Engineer: The target is a DUF4440 domain-containing protein from Caenorhabditis elegans: MLVLRLFNTQKARLSQLPKASNEIVKDFISKLANAAGSRDKLSDCFTHDFQFFGCGYTVNKAPFVEKHLATPNPEPLIPKCSSFNGNDSKISFTASHQDGPRENIVDLVISREEKDSPWRLQSGKITNCP

The starting antibody Fv is: VH: EVQLQESGPSLVKPSQTLSLTCSVTGDSVTRKAQSWIRKFPGNKLEYMGYISKNGRTGYHPSLKSRISITRDTSKNQYYLQLNSVTTEDTATYYCARSELVYWGQGTSVTVSS VL: DIVLTQSPATLSVTPGDSVSLSCRASQSIYGRLHWYQQKSHESPRLLIKYANQSFSGIPSRFSGSGSGTDFTLSINSVETEDFGMYFCQQEDDSTVTFGGGTKLEIK

Predicted starting complex, target first:
Amino acid sequence: MLVLRLFNTQKARLSQLPKASNEIVKDFISKLANAAGSRDKLSDCFTHDFQFFGCGYTVNKAPFVEKHLATPNPEPLIPKCSSFNGNDSKISFTASHQDGPRENIVDLVISREEKDSPWRLQSGKITNCP
Amino acid sequence: EVQLQESGPSLVKPSQTLSLTCSVTGDSVTRKAQSWIRKFPGNKLEYMGYISKNGRTGYHPSLKSRISITRDTSKNQYYLQLNSVTTEDTATYYCARSELVYWGQGTSVTVSS
Amino acid sequence: DIVLTQSPATLSVTPGDSVSLSCRASQSIYGRLHWYQQKSHESPRLLIKYANQSFSGIPSRFSGSGSGTDFTLSINSVETEDFGMYFCQQEDDSTVTFGGGTKLEIK
Repeated sequence: MLVLRLFNTQKARLSQLPKASNEIVKDFISKLANAAGSRDKLSDCFTHDFQFFGCGYTVNKAPFVEKHLATPNPEPLIPKCSSFNGNDSKISFTASHQDGPRENIVDLVISREEKDSPWRLQSGKITNCP
Repeated sequence: EVQLQESGPSLVKPSQTLSLTCSVTGDSVTRKAQSWIRKFPGNKLEYMGYISKNGRTGYHPSLKSRISITRDTSKNQYYLQLNSVTTEDTATYYCARSELVYWGQGTSVTVSS
Repeated sequence: DIVLTQSPATLSVTPGDSVSLSCRASQSIYGRLHWYQQKSHESPRLLIKYANQSFSGIPSRFSGSGSGTDFTLSINSVETEDFGMYFCQQEDDSTVTFGGGTKLEIK
């Protein structure tokens, strides 16, 4: 029956829906936190071309990873909102991060190469610069 | 204009607790992070810690076991508590805000018998 | 831990001289370096943010330069009100540190 096939097809499609972007971001932040103390695990959380754009400065991947390795018990990233960037391979999200007396609002992008590839941080930018 | 004013004792005995108040006018203590800094004899500055707009604190590692920074939003004040003081804690204490742009006038504290 | 080393410890000059104050970081802090002035009996006053961005109301004779580990505060034609202490300050993930200071004094 055509109607039964349509219902079964929609049920299968609903069970295959991708995770919401906020769930993916939450999982990524947890992965990043759990990678602390391991250079290999931490480096694997970033794309090769990762850049962080601070207030008047830019940091490339290698020095950014080394700084995180040198920071035991870093302040957490607190995610706020997220969305996919046009397709399923990139997510933009906003988070807050306490950096001494300064609360930074950061726009971050995570990406993956393929549907089953791990998510990696591609860029970060402080948006509340004075 | 935001203004900050420190208040508290000018003399504290060793082993006692130093308690200081920062009164903030012109804006809420919940809008920005609030900090404590001290200047030792000899003109050395030490950042002591902060309380964020959301009430989270971060402290200098050498002070972490004996420092507490708190606030009272109804009084628009924040506080420094430093336990078990020694003569090494003799300093001028400053409160500061907005990425250390706005500073109080400072209050001189001597730790002596 | 990031250590900021300021030199010289004392700089004696005559009003009208131009001077440079050095701040060196023990590791790269990129451009996250700020400069403060503190005159006798006053609170610290922010001069320069992020290595080279003059703060509002600061006289143009003050300027900053540098990146990475080596930073300079320049004062073009020192005036009598400029004598006092100068501090560099950095902030890096949960830590804030100050340099040991340079005393600018009249010769």

Where does it sit?

Analyst: It covers target loops at Cys55 to Tyr57, Thr71 to Pro76, Gly100, Pro101 and Pro130, strand residues including Gln98, Asp99, Arg102 and Glu103, and helical Lys67. All structures and outcomes here are computed, not measured. Numbering is sequential along each chain, and residues without a heavy-chain or light-chain label are the target's.

Engineer: Take light-chain Gly31Ala/Val96Leu. In CDR-L1 the glycine grazes Tyr57, and in CDR-L3 the valine rests on Pro101.

Analyst: This candidate ranks far better and becomes the template, the base for further mutations. The alanine brushes Gly56 and Tyr57, the leucine keeps Pro101, and light-chain Asp92 gains a backbone hydrogen bond to Lys67, though some packing elsewhere is lost. Slightly larger nonpolar groups may fit more snugly, but neither mutation can be credited alone.

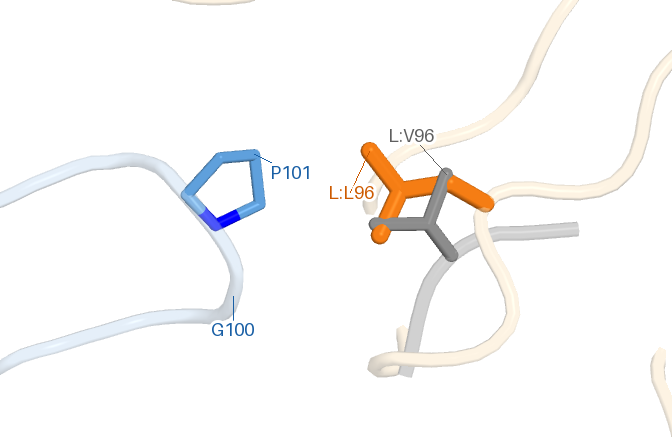
Light-chain Val96Leu near Gly100 and Pro101, with the old side chain gray, the new one orange and target residues blue. Here and below, any dashes link polar atoms that lie close in one sampled model; the discussion ignores those that don't recur across predictions.

Engineer: What about heavy-chain Ser35Arg/Lys53Arg with light-chain Ala31Ser/Leu96Ser? The serine and leucine meet Pro101, the lysine pairs with Glu103, and the alanine skims Gly56 and Tyr57.

Analyst: The predicted effect is strongly negative. Heavy-chain Arg35 reaches Pro101, but heavy-chain Arg53 and light-chain Ser96 have no lasting partners. Losing both a salt bridge and nonpolar cover on the proline probably costs more than is gained.

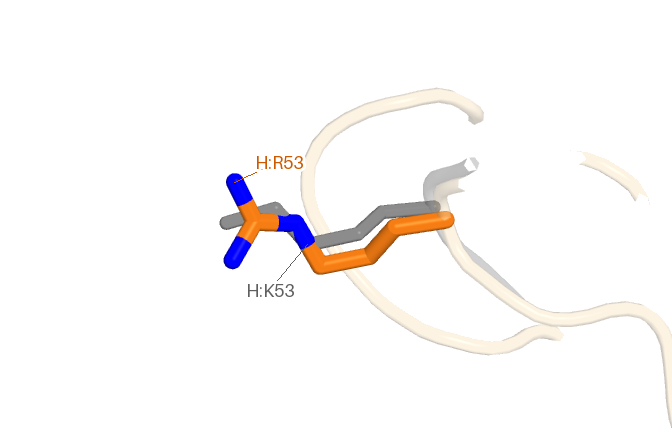
Heavy-chain Lys53Arg, with the old binder laid onto the new pose and no target residue near enough to draw.

Engineer: And heavy-chain Ser52Asn? That CDR-H2 serine lies against Gln98.

Analyst: It is predicted to boost binding, so it joins the template. The asparagine hydrogen-bonds to Glu75, and heavy-chain Arg56 gains a bond to the Asn73 backbone. The longer amide likely reaches a carboxylate that serine cannot.

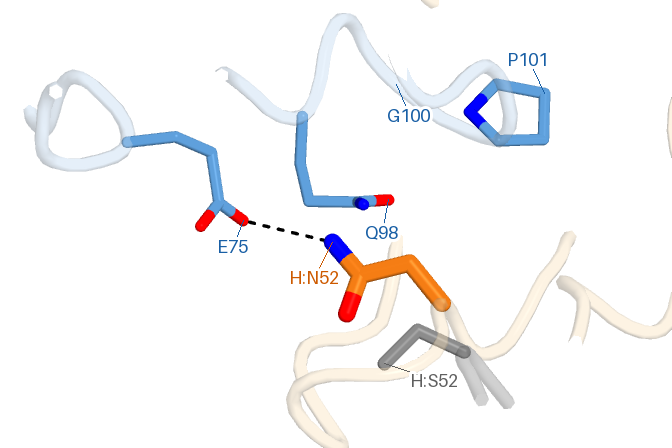
Heavy-chain Ser52Asn with Glu75, Gln98, Gly100 and Pro101.

Engineer: Consider heavy-chain Tyr50His/Asn54Pro with light-chain Asp92His/Leu96Val. The tyrosine covers Gly100 and Pro101, the asparagine bonds to Glu75, the aspartate pairs with Lys67, and the leucine contacts Pro101.

Analyst: That ranks worse. Heavy-chain His50 adds a bond to the Gly100 backbone, but light-chain His92 lets go of Lys67. Heavy-chain Pro54, unable to donate a hydrogen bond, trades Glu75 for contact with Gln98, and the bond to Asn73 disappears. Those polar losses may explain the drop.

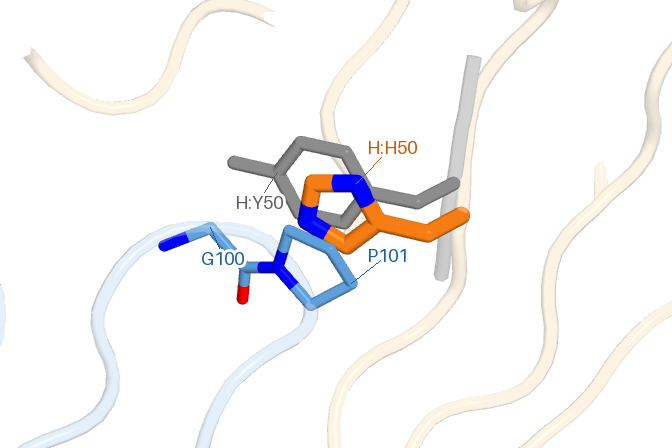
Heavy-chain Tyr50His beside Gly100 and Pro101.

Engineer: Suppose we combine heavy-chain Arg56Trp with light-chain Arg32Pro. The former arginine holds Glu75 and the Asn73 backbone; the latter lies on Tyr57 and pairs with Asp99, close to the like charge of Lys67.

Analyst: The pair is predicted to be very harmful, and no reliable bound arrangement emerges. Neither replacement can form a salt bridge, which is a plausible cause, but their shares cannot be separated.

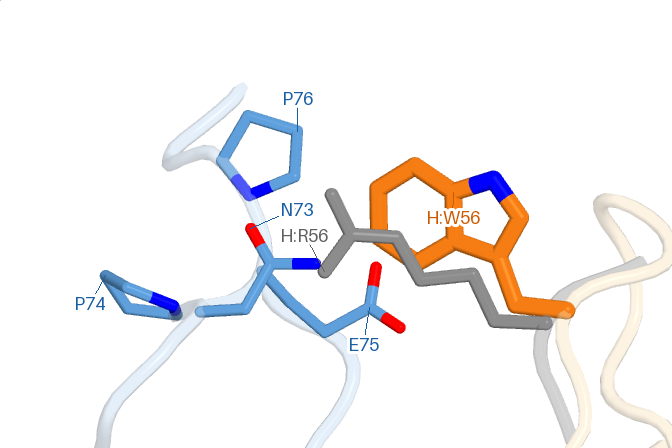
Heavy-chain Arg56Trp laid onto the earlier design's pose, near Asn73, Pro74, Glu75 and Pro76.

Engineer: How does light-chain Glu91Asp fare? This CDR-L3 glutamate only just reaches Arg102.

Analyst: It is predicted to be harmless, with no real gain, so the template stands. The shorter aspartate makes no persistent contact, suggesting that the original one contributes little.

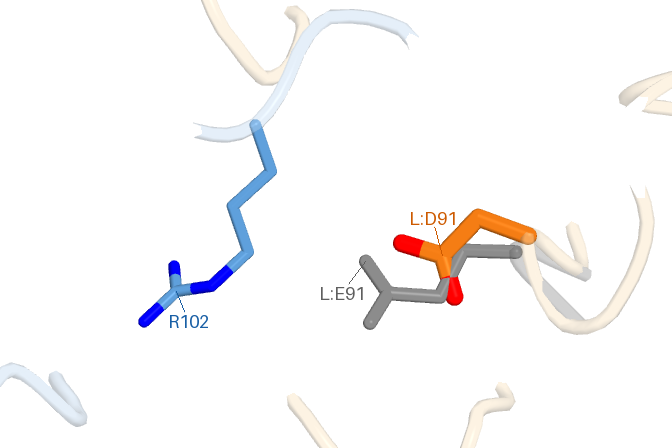
Light-chain Glu91Asp and Arg102.

Engineer: Now heavy-chain Asn52Gly/Ser98Asn with light-chain Ala31Ile/Tyr50Ala. The asparagine bonds to Glu75, the serine has no regular partner, and the alanine now sits on Tyr57. The CDR-L2 tyrosine spans Cys55, Tyr57 and Pro130 and bonds to Arg102.

Analyst: This ranks far worse. Light-chain Ile31 contacts Gly56 and Tyr57, but light-chain Ala50 retains none of the tyrosine's contacts. Heavy-chain Gly52 loses Glu75, and heavy-chain Arg56 slips from Glu75 and Asn73. Stripping side chains from separate patches is the likely problem.

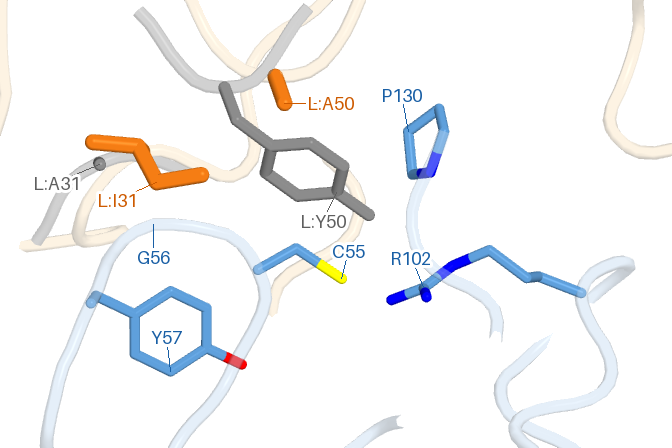
Light-chain Ala31Ile/Tyr50Ala with Cys55, Gly56, Tyr57, Arg102 and Pro130.

Engineer: What of heavy-chain Lys53Thr/Arg56Asn/Glu99Asp with light-chain Tyr50Trp? The heavy-chain residues form salt bridges with Glu103, Glu75 and Arg102 respectively, and the tyrosine occupies the Cys55 patch.

Analyst: They are predicted to diminish binding sharply. Those salt bridges all vanish, although the threonine bonds to Gln98. The tryptophan contacts Cys55, Tyr57 and Arg102 but misses Pro130. Reach may matter as well as charge, since heavy-chain Asp99 stays acidic yet loses Arg102.

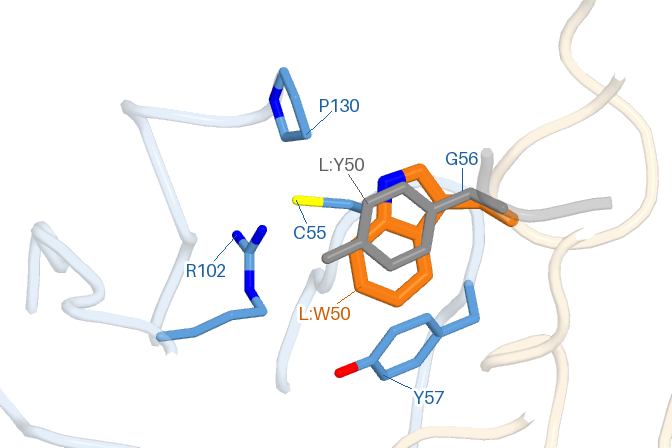
Light-chain Tyr50Trp among Cys55, Gly56, Tyr57, Arg102 and Pro130.

Engineer: And light-chain Ala31Leu alone, where the methyl group meets Tyr57?

Analyst: Its predicted effect is strongly negative. The leucine settles on Gly56 instead. Light-chain Tyr30 loses Val59, light-chain Tyr50 loses Tyr57, and light-chain Asp92 loses its backbone bond to Lys67. The extra bulk appears to push neighboring contacts apart.

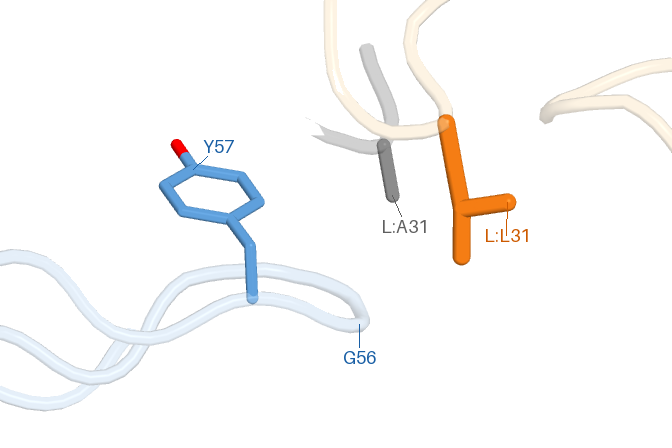
Light-chain Ala31Leu beside Gly56 and Tyr57.

Engineer: Take heavy-chain Tyr50Phe, at the ring lying over Gly100 and Pro101.

Analyst: It ranks about level with the template and is not adopted. Phenylalanine covers the same residues, so the hydroxyl seems dispensable.

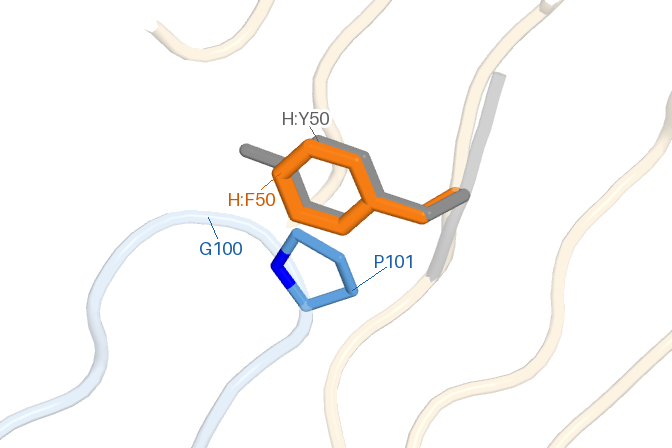
Heavy-chain Tyr50Phe with Gly100 and Pro101.

Engineer: What about heavy-chain Tyr50Lys at that same spot, plus light-chain Asp92Glu, where the aspartate holds Lys67 by a salt bridge and a backbone bond?

Analyst: The combination is predicted to be very harmful. The glutamate preserves both links. The lysine pairs with Glu75 and keeps Gly100 but leaves Pro101, despite other heavy-chain residues gaining contact there. I suspect the missing ring, though this candidate does not isolate it.

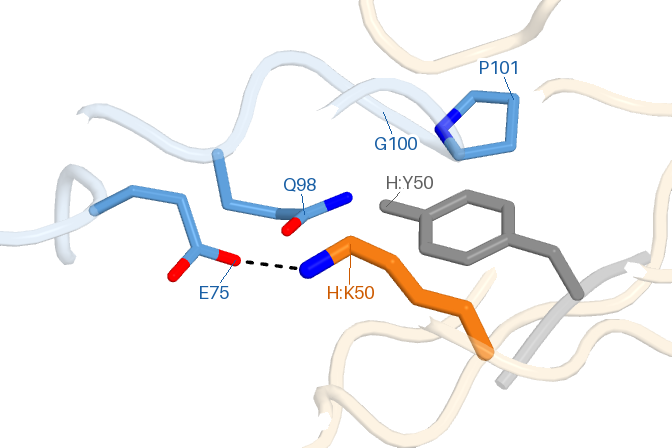
Heavy-chain Tyr50Lys with Glu75, Gln98, Gly100 and Pro101.

Engineer: Consider heavy-chain Tyr50Asn with light-chain Arg32Asn/Glu91Asp/Asp92Pro. In order, the old residues touch Gly100 and Pro101, Tyr57 and Asp99, Arg102 faintly, and Lys67.

Analyst: It ranks far worse, and the prediction cannot place the antibody with confidence. Light-chain Glu91Asp is neutral alone, so suspicion falls on the lost ring, the lost arginine and the proline's constraint on the backbone.

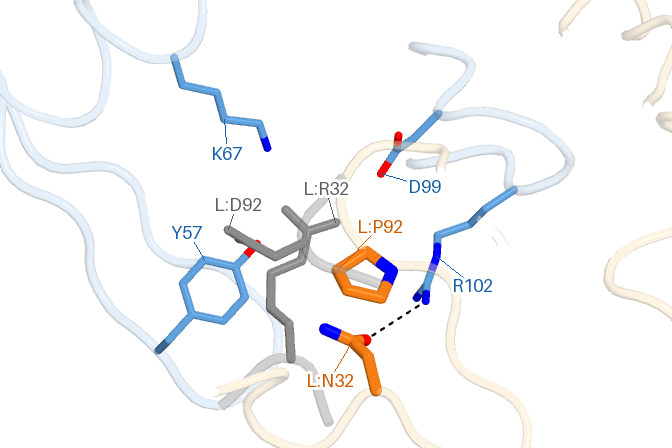
Light-chain Arg32Asn/Asp92Pro near Tyr57, Lys67, Asp99 and Arg102.

Engineer: How about heavy-chain Asn54Arg/Ser98Gly with light-chain Glu91Asp/Ser94Arg? The asparagine bonds to Glu75, the glutamate grazes Arg102, and neither serine has a consistent partner.

Analyst: The predicted effect is positive, and the whole set enters the template. Heavy-chain Arg54 forms a salt bridge with Glu75 and lies along Pro76 and Gln98. Light-chain Arg94 hydrogen-bonds to the backbone of Pro72 and Asn73. The glycine only brushes Pro101, and the aspartate stays unengaged. Long, positive donors suit a carboxylate and backbone carbonyls, so the arginines probably help, though neither is assessed alone.

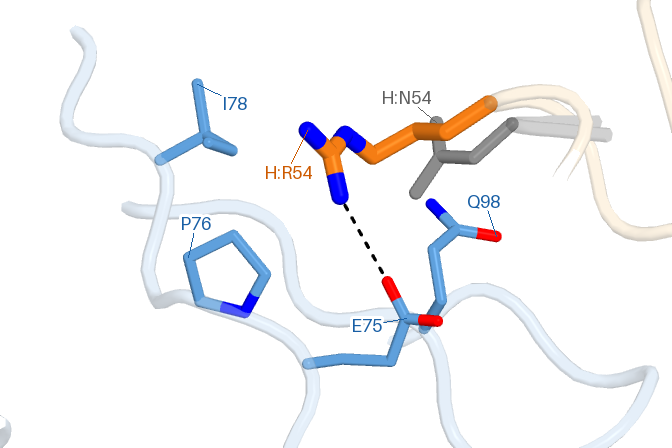
Heavy-chain Asn54Arg with Glu75, Pro76, Ile78 and Gln98.

Engineer: And light-chain Asp92Leu, at the residue that pairs with Lys67 and bonds to it through the backbone?

Analyst: It is predicted to be harmless, though no improvement, and the aspartate stays. Leucine keeps the backbone bond and leans against the lysine. Either the salt bridge matters little or the packing makes up for it.

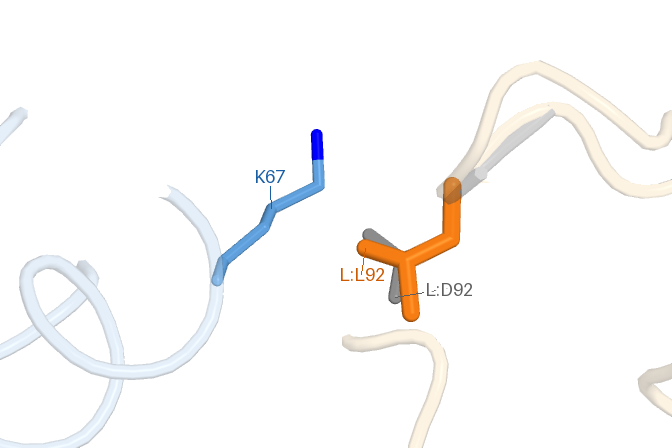
Light-chain Asp92Leu beside Lys67.

Engineer: Now heavy-chain Gly98Arg with light-chain Tyr50Phe. The CDR-H3 glycine skims Pro101, while the tyrosine covers Cys55, Tyr57 and Pro130 and bonds to Arg102.

Analyst: The ranking is essentially unchanged, and so is the template. The arginine finds no stable partner. Phenylalanine keeps the packing and rests against Arg102 without the hydrogen bond, so here too the ring seems to matter more than the hydroxyl.

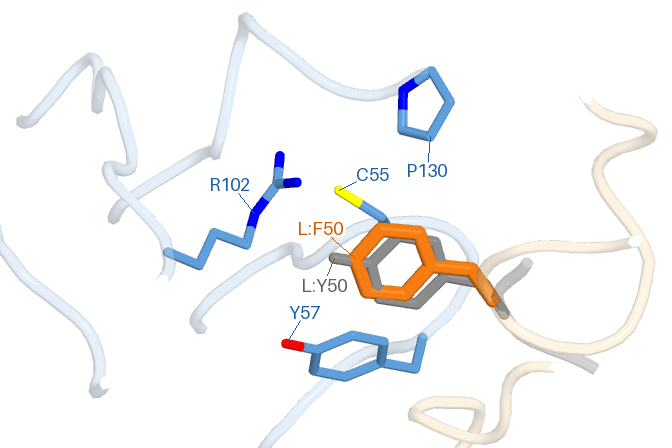
Light-chain Tyr50Phe with Cys55, Tyr57, Arg102 and Pro130.

Engineer: What about heavy-chain Ala33Ile/Arg56Gln with light-chain Arg32Ala/Asp92Ser? The old residues contact, in turn, Pro101, Asn73 and Glu75, Tyr57 and Asp99, and Lys67.

Analyst: This is predicted to diminish binding greatly, with no trustworthy complex to inspect. Removing both arginines could be responsible, as could crowding at Pro101.

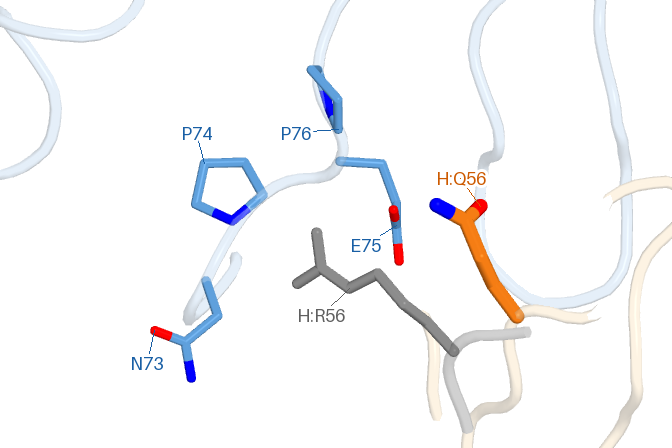
Heavy-chain Arg56Gln near Asn73, Pro74, Glu75 and Pro76.

Engineer: Which design comes out best overall?

Analyst: The one carrying heavy-chain Ser52Asn/Asn54Arg/Ser98Gly and light-chain Gly31Ala/Glu91Asp/Ser94Arg/Val96Leu. It ranks far better than the start, with a confidently predicted interface. Its sequence is: VH: EVQLQESGPSLVKPSQTLSLTCSVTGDSVTRKAQSWIRKFPGNKLEYMGYINKRGRTGYHPSLKSRISITRDTSKNQYYLQLNSVTTEDTATYYCARGELVYWGQGTSVTVSS VL: DIVLTQSPATLSVTPGDSVSLSCRASQSIYARLHWYQQKSHESPRLLIKYANQSFSGIPSRFSGSGSGTDFTLSINSVETEDFGMYFCQQDDDRTLTFGGGTKLEIK

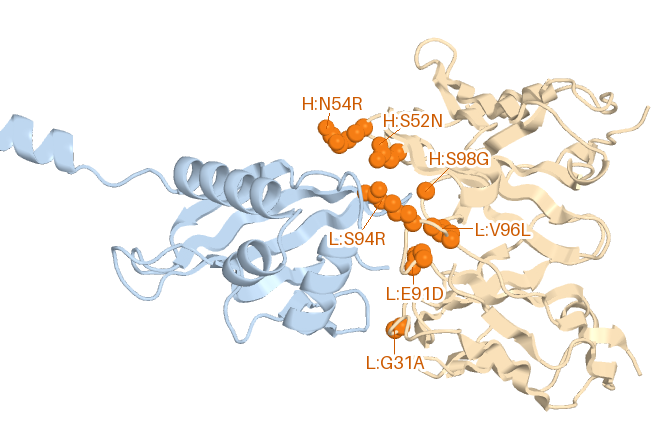
The whole final complex, target pale blue and binder pale orange, with side chains that differ from the start as orange spheres.

Engineer: So what does this target want from a binder?

Analyst: The predictions favor nonpolar cover on Pro101, from heavy-chain Ala33, a tyrosine or phenylalanine at heavy-chain 50, and light-chain Leu96. They favor a similar ring at light-chain 50 against Cys55, Tyr57 and Pro130, with a small alanine at light-chain 31. The loop from Pro72 to Pro76 suits hydrogen-bond donors, mostly positive ones: heavy-chain Asn52, Arg54 and Arg56, and light-chain Arg94.

They also favor keeping heavy-chain Lys53 on Glu103, heavy-chain Glu99 on Arg102, and light-chain Arg32 on Tyr57 and Asp99, although that evidence comes only from combined mutations. Light-chain 91 tolerates either acid, and light-chain 92 tolerates leucine. What to avoid is bulk at light-chain 31 and combinations that remove either ring or break the long salt bridges.